Engineer: The site on this DUF4177 domain-containing protein from Alphaproteobacteria mixes hydrophobic side chains with charged ones. How does a nanobody cover the first kind while accommodating the second?

The target is: MSLKTGRVFGTVTAAKEHFTLILNGQELKQAFAGDDLADICAIYEDYCAKTGWVLPSSPVSFYPTHDRGPGYTTRCYGVTFEDGTTGNFSLEKALRAIAA

The starting nanobody is: EVQLQASGGGLVQAGGSLRLSCAASGRTRGILSTAWFRQAPGKEREFVTAIRWFMDSTSYTDSVKGRFTISRDNAKNTVYLEMNSLKPEDTAVYYCATSTRLIPYPRKSPSLYDYWGQGTQVTVSS

The two are predicted to dock like this:
């Protein structure tokens, strides 16, 4: 598994470990920067390409957040777009989509 | 810790073409945007074009749309500017610049770019 940043993972498990450390190592709602931001951008682009998802506009920040559902709250990647709207994505869903 | 090498400038006649290169080295993994600026004698540096790593989305100043094309070769860490149908008013020193931030395209300020290459002279004669 290779990112357009040049980072290569030997397995999907190695990729999951890398992005889980990034996600858990940052304070909620604090934007990622540097190499972490570049890696997150790359995996989000691959996820969008694989699923055919059409974005409202280009992303301008990524940050840790929570996705809340019936009986659960899950730490996930949040995204803010140029038009001010927000979204999120699950690391697990993104990796499954890219690996399929 | 990003070094940028801009090259490909020269002297051409109006209507001619040139291809500029901006090769990045050092800590290139964090680059998220690359832009070309130009500065003609007696004028302020102006935005020409940019490419963002995300989806390779591009932006151009109006005066170069349809004539200039920015592209990226990820394997070589190089951004290209293909300039066609050149005009004398395109004469300038061309600078490439990179940012490690996600830059909204309405914000074309030079202060948003962290690393700059040395300029390459483009001269277009009639």
């Amino acid at each position: 598994m290779s990112l357009k940043t040049g980072r290569v993972f030997g397995t999907v498990t190695a990729a999951k470990e890398h992005f889980t450390l990034i996600l858990n190592g940052q304070e909620l709602k604090q934007a990622f920067a540097g190499d972490d931001l570049a890696d997150i951008c790359a995996i989000y682009e691959d996820y969008c390409a694989k699923t055919g998802w059409v974005l409202p506009s280009s992303p301008v920040s990524f940050y840790p957040t929570h996705d809340r559902g019936p009986g659960y709250t899950t730490r996930c990647y949040g995204v803010t777009f140029e038009d001010g709207t927000t979204g999120n994505f699950s690391l697990e869903k993104a990796l499954r989509a890219i690996a399929a | 810790e990003v070094q940028l090498q801009a090259s490909g400038g020269g002297l051409v006649q109006a209507g001619g073409s040139l291809r500029l290169s901006c090769a990045a080295s050092g800590r290139t993994r964090g680059i998220l945007s690359t832009a070309w600026f130009r500065q003609a004698p007696g004028k302020e540096r102006e935005f020409v074009t940019a490419i963002r790593w995300f989806m390779d989305s591009t932006s151009y100043t109006d005066s170069v749309k349809g004539r200039f094309t920015i592209s990226r070769d990820n394997a070589k860490n190089t951004v290209y500017l293909e300039m066609n149908s050149l005009k004398p008013e395109d004469t300038a020193v061309y600078y490439c610049a990179t940012s490690t931030r996600l830059i909204p395209y309405p914000r074309k300020s030079p202060s948003l770019y962290d690393y700059w290459g040395q300029g390459t002279q483009v001269t277009v004669s009639s």

Analyst: All structures and binding effects here are computed predictions, not laboratory measurements. Numbering runs sequentially along each chain, without an antibody scheme. Each step changes the template, meaning the best binder so far.

Engineer: Take T to N at position 100 in CDR3, where threonine only grazes target L37. Is it worth pursuing?

Analyst: Yes, predicted binding is far better, and this becomes the template. N100 forms a backbone-to-backbone hydrogen bond with target G34, while CDR1 gains hydrogen bonds to target T5 and D35. Asparagine may help both loops settle.

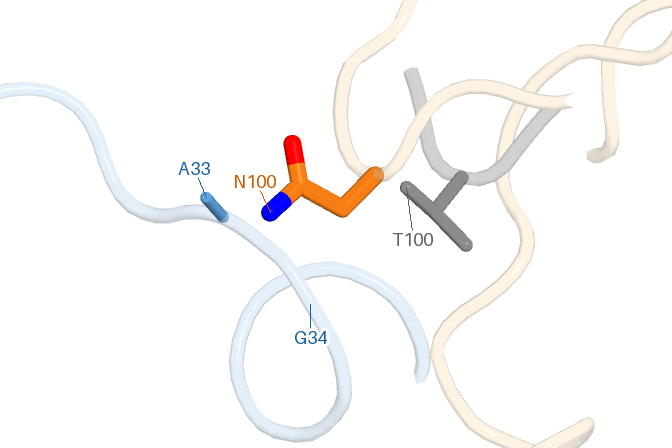
T to N at position 100, with the old side chain gray, the new orange, and target A33 and G34 blue. Each close-up shows one of several predicted models, with close polar atoms joined by dashes; some don't hold up in repeat predictions, and the text doesn't count them.

Engineer: In CDR1, R27 now has no steady contact. Would you expect R to N at position 27 to destabilise the complex?

Analyst: No, predicted stability is about the same, so the template stays. N27 only brushes target D35, apparently adding little.

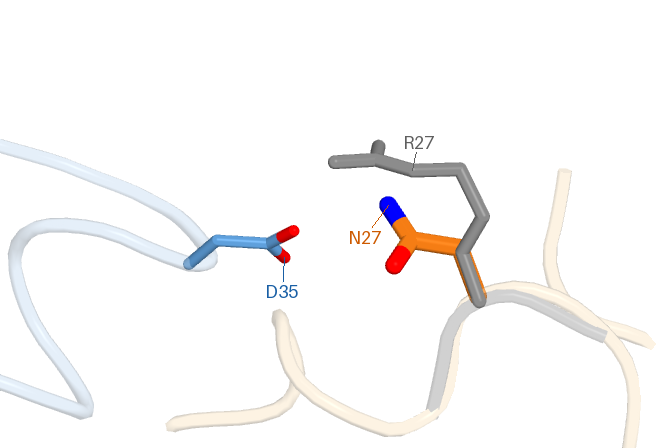
R to N at position 27, beside target D35.

Engineer: Combine R to N at position 27, R to K at position 29 and N to T at position 100. Binder R29 contacts target T5 and D35, and N100 bonds to target G34. Is my colleague right to expect poorer binding?

Analyst: Yes, predicted binding is far poorer. K29 loses the hydrogen bond to target T5. T100 keeps the backbone bond, so that bond alone cannot explain asparagine's earlier advantage.

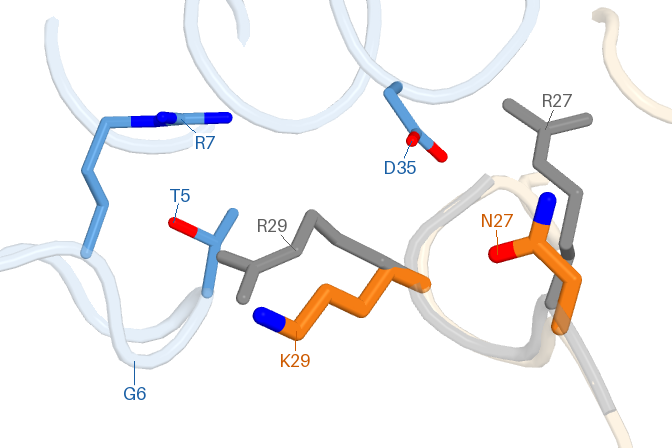
R to K at position 29 and R to N at position 27, near target T5, R7 and D35.

Engineer: Try W to F at position 53 in CDR2, with I to V at position 103 and P to R at position 106 in CDR3. Binder W53 touches target K4, T5 and C41, I103 has no steady partner, and P106 grazes target E82. Improvement or regression?

Analyst: A predicted improvement, and all three enter the template. F53 adds target A38 to its contacts, and R106 makes a backbone hydrogen bond with target E82. Either may help, but this step cannot separate them.

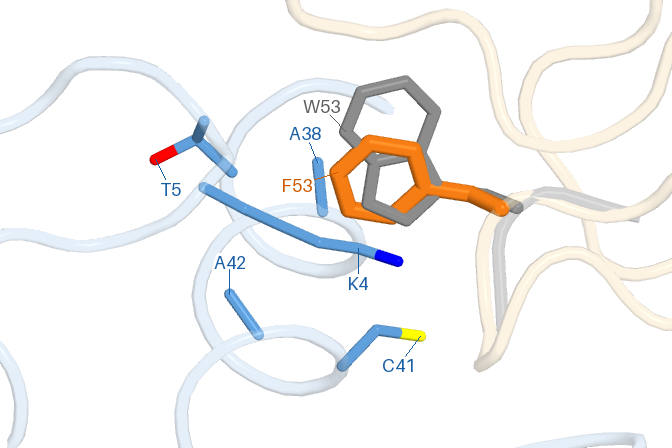
W to F at position 53, near target K4, T5, A38 and C41.

Engineer: Binder R29 lies near the like charge of target R7, and G30 has a backbone hydrogen bond with target D35. Would R to Y at position 29 plus G to Y at position 30 bind less well?

Analyst: Yes, less well in the prediction. Both tyrosines rest against target D35, but the backbone bond disappears. The loop may need glycine's flexibility.

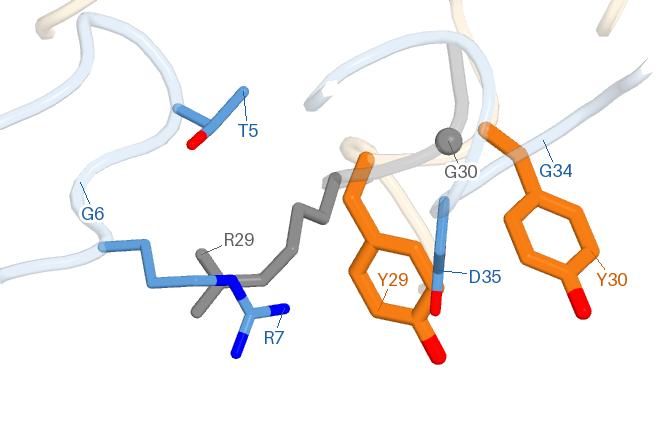
R to Y at position 29 and G to Y at position 30, near target R7 and D35.

Engineer: Consider R to G at position 29, G to S at position 30 and Y to N at position 105. In CDR3, Y105 lies against target E82 and makes a backbone hydrogen bond there. Worth pursuing?

Analyst: No, modelled binding is worse. S30 still bonds to target D35, but N105 scarcely reaches target E82. Losing the aromatic contact may contribute, though no change is isolated.

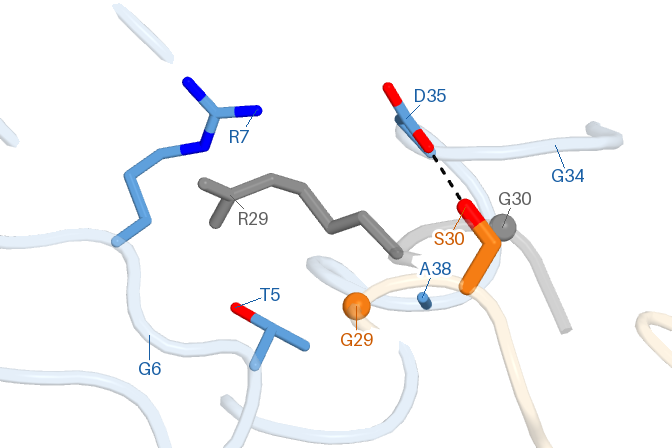
R to G at position 29 and G to S at position 30, near target T5 and D35.

Engineer: In CDR3, L102 nestles among target L37, C41, P59, V60 and F62. Would L to P at position 102 destabilise the complex?

Analyst: Yes, the predicted destabilisation is large. Of those five partners, proline keeps only V60. It probably lacks the reach to fill this hydrophobic patch, and it also constrains the backbone.

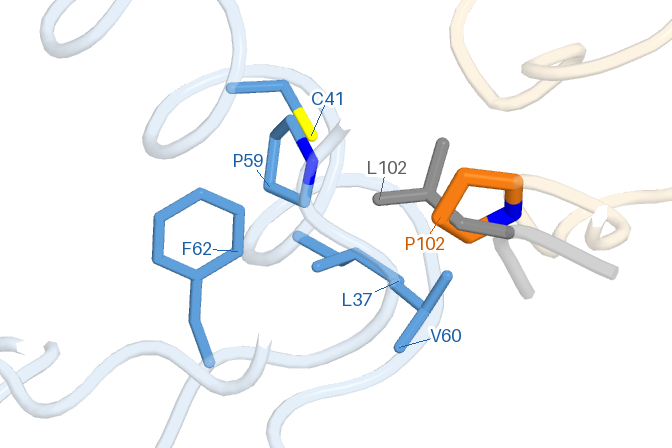
L to P at position 102, near target L37, C41, P59, V60 and F62.

Engineer: In CDR1, L32 covers target G34, L37 and A38. My colleague thinks L to D at position 32 binds more poorly. Is that true?

Analyst: Yes, the prediction agrees. D32 hydrogen-bonds to the target backbone at G34 and A38, but binder F53 loses target C41. The new bonds probably cannot repay the cost of stripping water from a charge.

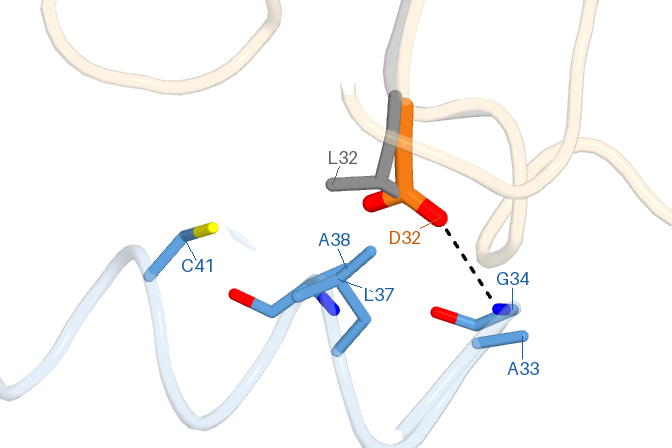
L to D at position 32, near target G34, L37 and A38.

Engineer: Take R to L at position 29, near target R7, and N to D at position 100, which bonds to target G34. Improvement or regression?

Analyst: Neither; predicted binding is on par, and the template stays. L29 rests on target T5 and D35, and D100 keeps the backbone bond. Aspartate's resemblance to asparagine in shape may be enough.

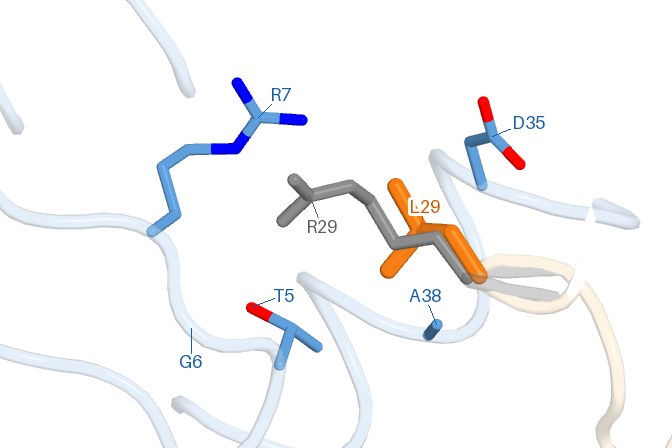
R to L at position 29, near target T5, R7 and D35.

Engineer: Pair L to I at position 32 with F to R at position 54. Binder L32 covers target G34, L37 and A38, while F54 in CDR2 meets target C41, Y44, E45, L55 and P59. Would this bind less well?

Analyst: Yes, far less well by prediction, with no reliable placement from which to read contacts. Putting a charge into a largely hydrophobic patch is a plausible cause, though isoleucine may contribute.

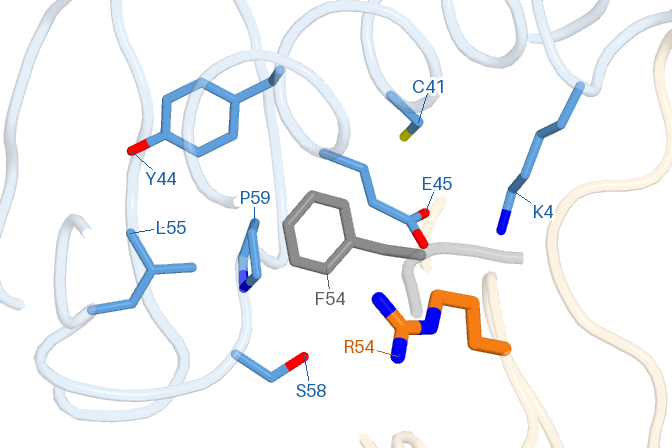
F to R at position 54, laid onto the template's pose, near target C41, Y44 and P59.

Engineer: Binder R27 currently forms a salt bridge with target D35, and M55 in CDR2 contacts target E45. Is R to H at position 27 with M to R at position 55 worth pursuing?

Analyst: Yes, predicted binding is better, and both join the template. H27 lies against target D35 and hydrogen-bonds to it. R55 keeps methionine's packing and backbone bond with target E45. Its positive charge may suit that acid, although no salt bridge appears and neither change is isolated.

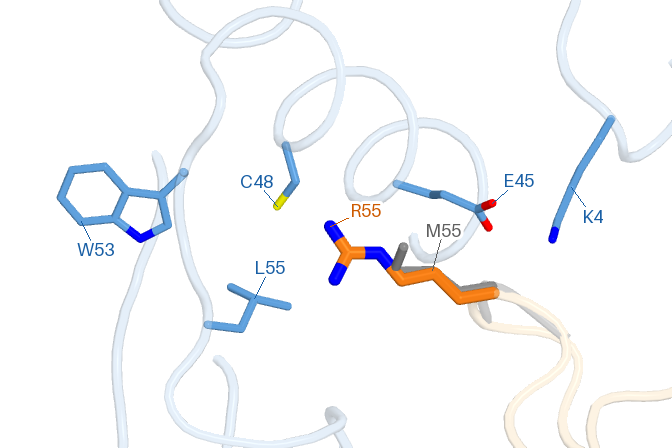
M to R at position 55, near target E45, C48 and W53.

Engineer: Would F to L at position 54 destabilise the complex? The ring still touches target C41, Y44, E45, L55 and P59.

Analyst: Yes, severely in the model. Leucine retains only target C41 and P59, and binder R52 loses its salt bridge to target E82. Hydrophobicity alone seems insufficient without the ring's breadth.

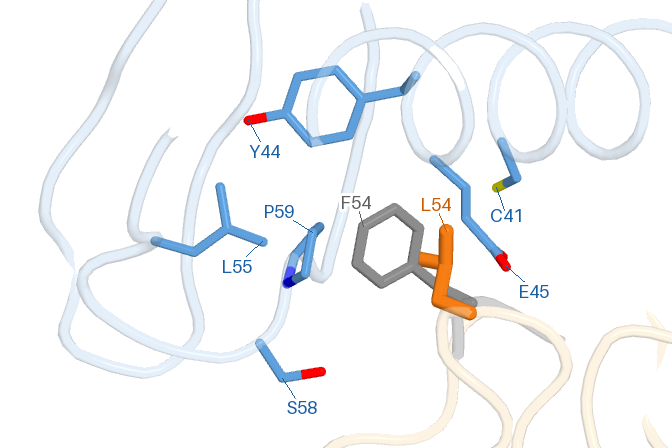
F to L at position 54, near target C41, Y44, L55 and P59.

Engineer: Combine L to H at position 32, F to W at position 53 and F to T at position 54. Together, the old residues line the target helix from L37 to E45. Is binding poorer, as my colleague suspects?

Analyst: Yes, it is predicted to be far poorer. No dependable pose emerges, so contacts cannot explain it, but removing the F54 ring is again a likely factor.

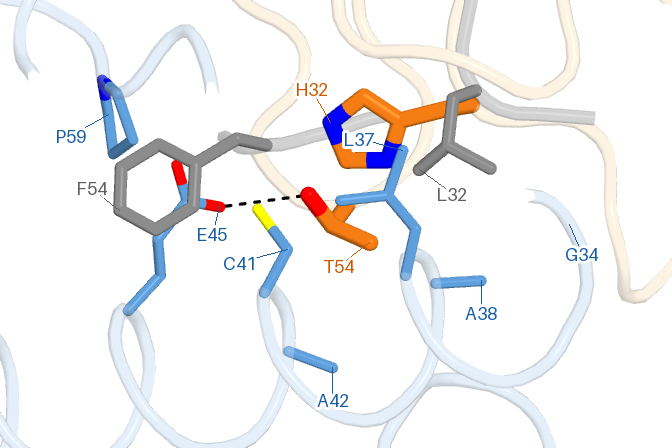
F to T at position 54 and L to H at position 32, near target L37, C41 and E45.

Engineer: Try G to S at position 30, N to M at position 100 and L to I at position 102. The old residues meet target D35, G34 and the patch around F62, respectively. Improvement or regression?

Analyst: A predicted regression. S30 hydrogen-bonds to target D35, but M100 loses the bond to target G34, and I102 reaches only target P59 and V60. These losses probably outweigh serine's contacts.

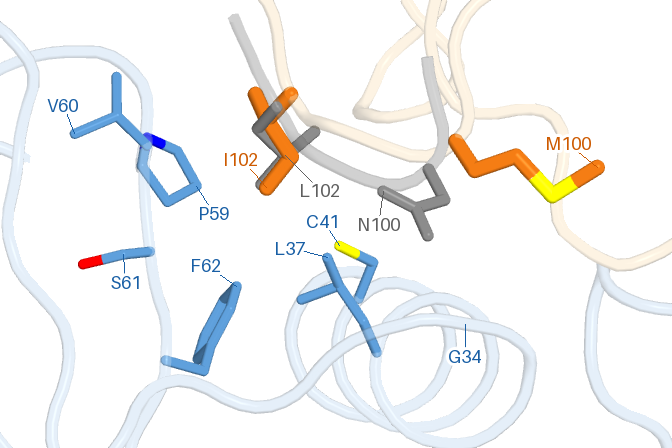
L to I at position 102 and N to M at position 100, near target G34, L37 and V60.

Engineer: What about G to F at position 30, F to I at position 54 and L to I at position 102? The old residues engage target D35 and both hydrophobic patches. Would this bind less well?

Analyst: Yes, expected binding is far weaker, and the binder's placement is uncertain. Isoleucine branches close to the backbone and may fit both patches poorly, while phenylalanine may crowd CDR1.

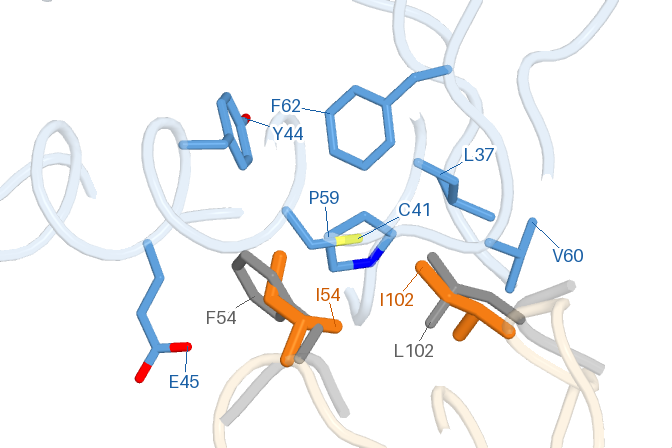
F to I at position 54 and L to I at position 102, near target C41, Y44 and F62.

Engineer: Binder G30 bonds to target D35, and R101 in CDR3 leans on target A33. Is G to L at position 30 with R to Y at position 101 worth pursuing?

Analyst: No, computed binding is worse. Y101 keeps target A33 and L30 touches target G34, but positions 30 and 27 both lose target D35. Leucine's bulk may displace CDR1.

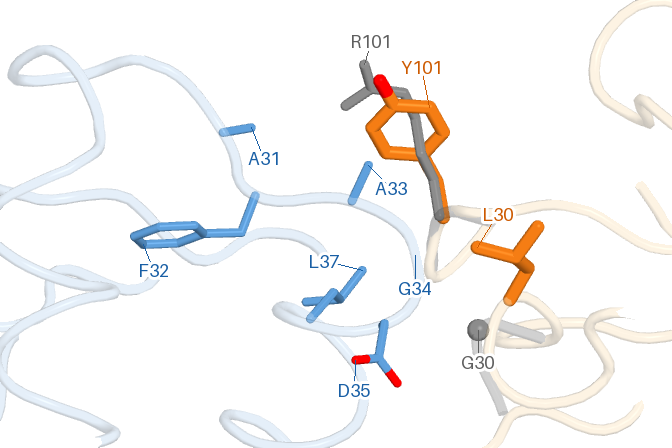
R to Y at position 101 and G to L at position 30, near target A33, G34 and D35.

Engineer: Would L to K at position 32 with L to I at position 102 destabilise the complex? Both leucines touch target L37.

Analyst: Yes, greatly, according to the prediction, which finds no trustworthy pose. Adding a charge while reshaping the neighbouring leucine plausibly disrupts their shared hydrophobic contact.

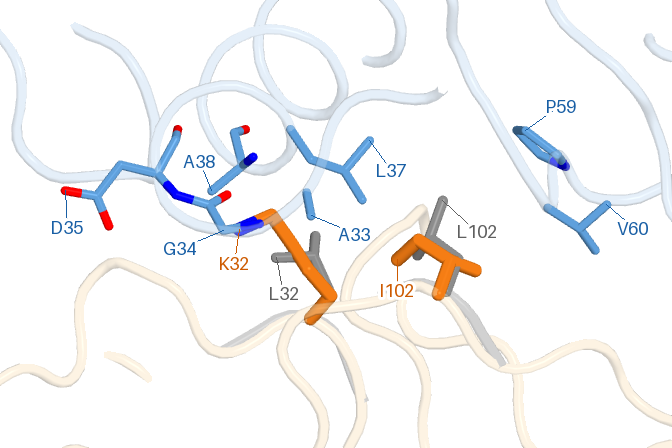
L to I at position 102 and L to K at position 32, laid onto the template's pose, near target L37 and V60.

Engineer: Binder F53 touches target K4, T5, A38 and C41. My colleague expects poorer binding from F to W at position 53. Do you agree?

Analyst: Yes, predicted binding is poorer. Tryptophan keeps target K4 and T5 but loses A38 and C41. The smaller ring seems to fit the helix better, suggesting that it contributed to the earlier gain.

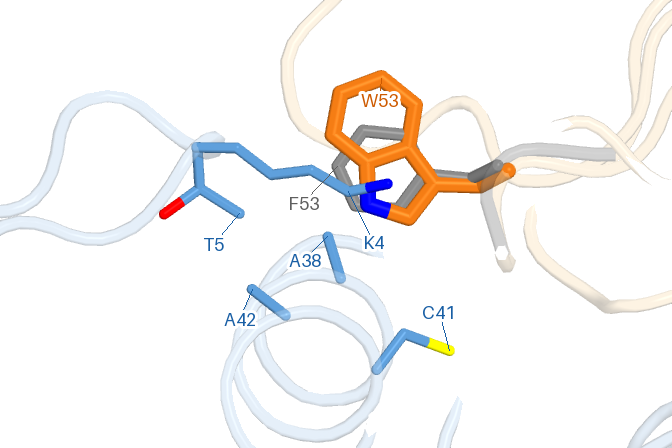
F to W at position 53, near target K4, T5, A38 and C41.

Engineer: Which design is best overall?

Analyst: The current template: EVQLQASGGGLVQAGGSLRLSCAASGHTRGILSTAWFRQAPGKEREFVTAIRFFRDSTSYTDSVKGRFTISRDNAKNTVYLEMNSLKPEDTAVYYCATSNRLVPYRRKSPSLYDYWGQGTQVTVSS

It carries H27, F53, R55, N100, V103 and R106, and is predicted to bind far better than the start, with a confidently modelled interface.

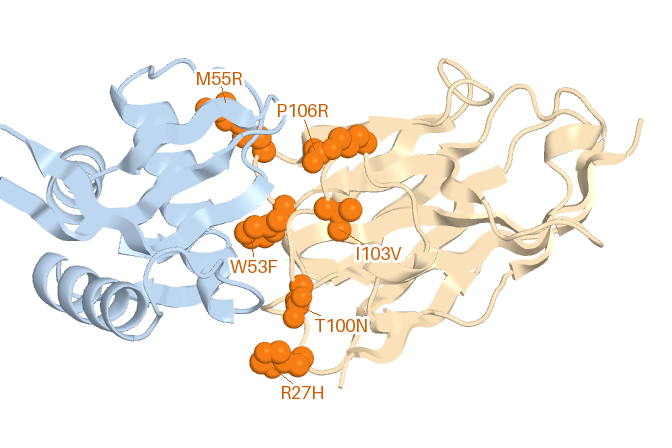
The whole final complex, with the target pale blue, the binder pale orange and the changed side chains as orange spheres.

Engineer: So what does this target want from a binder?

Analyst: The predictions favor a closely fitted hydrophobic centre: phenylalanines at binder positions 53 and 54 around target C41, and leucines at 32 and 102 around target L37. At the rim they favor glycine at 30 and a short polar side chain, asparagine or aspartate, at 100, with backbone bonds to target D35 and G34. Binder H27 and R55 are favored as a pair, facing target D35 and E45, while position 29 appears more tolerant.

They argue against charge at binder position 32, tryptophan at 53, losing the ring at 54 and proline at 102. Bulk at 30 and isoleucine at 102 also look unfavorable, though both appear only alongside other changes.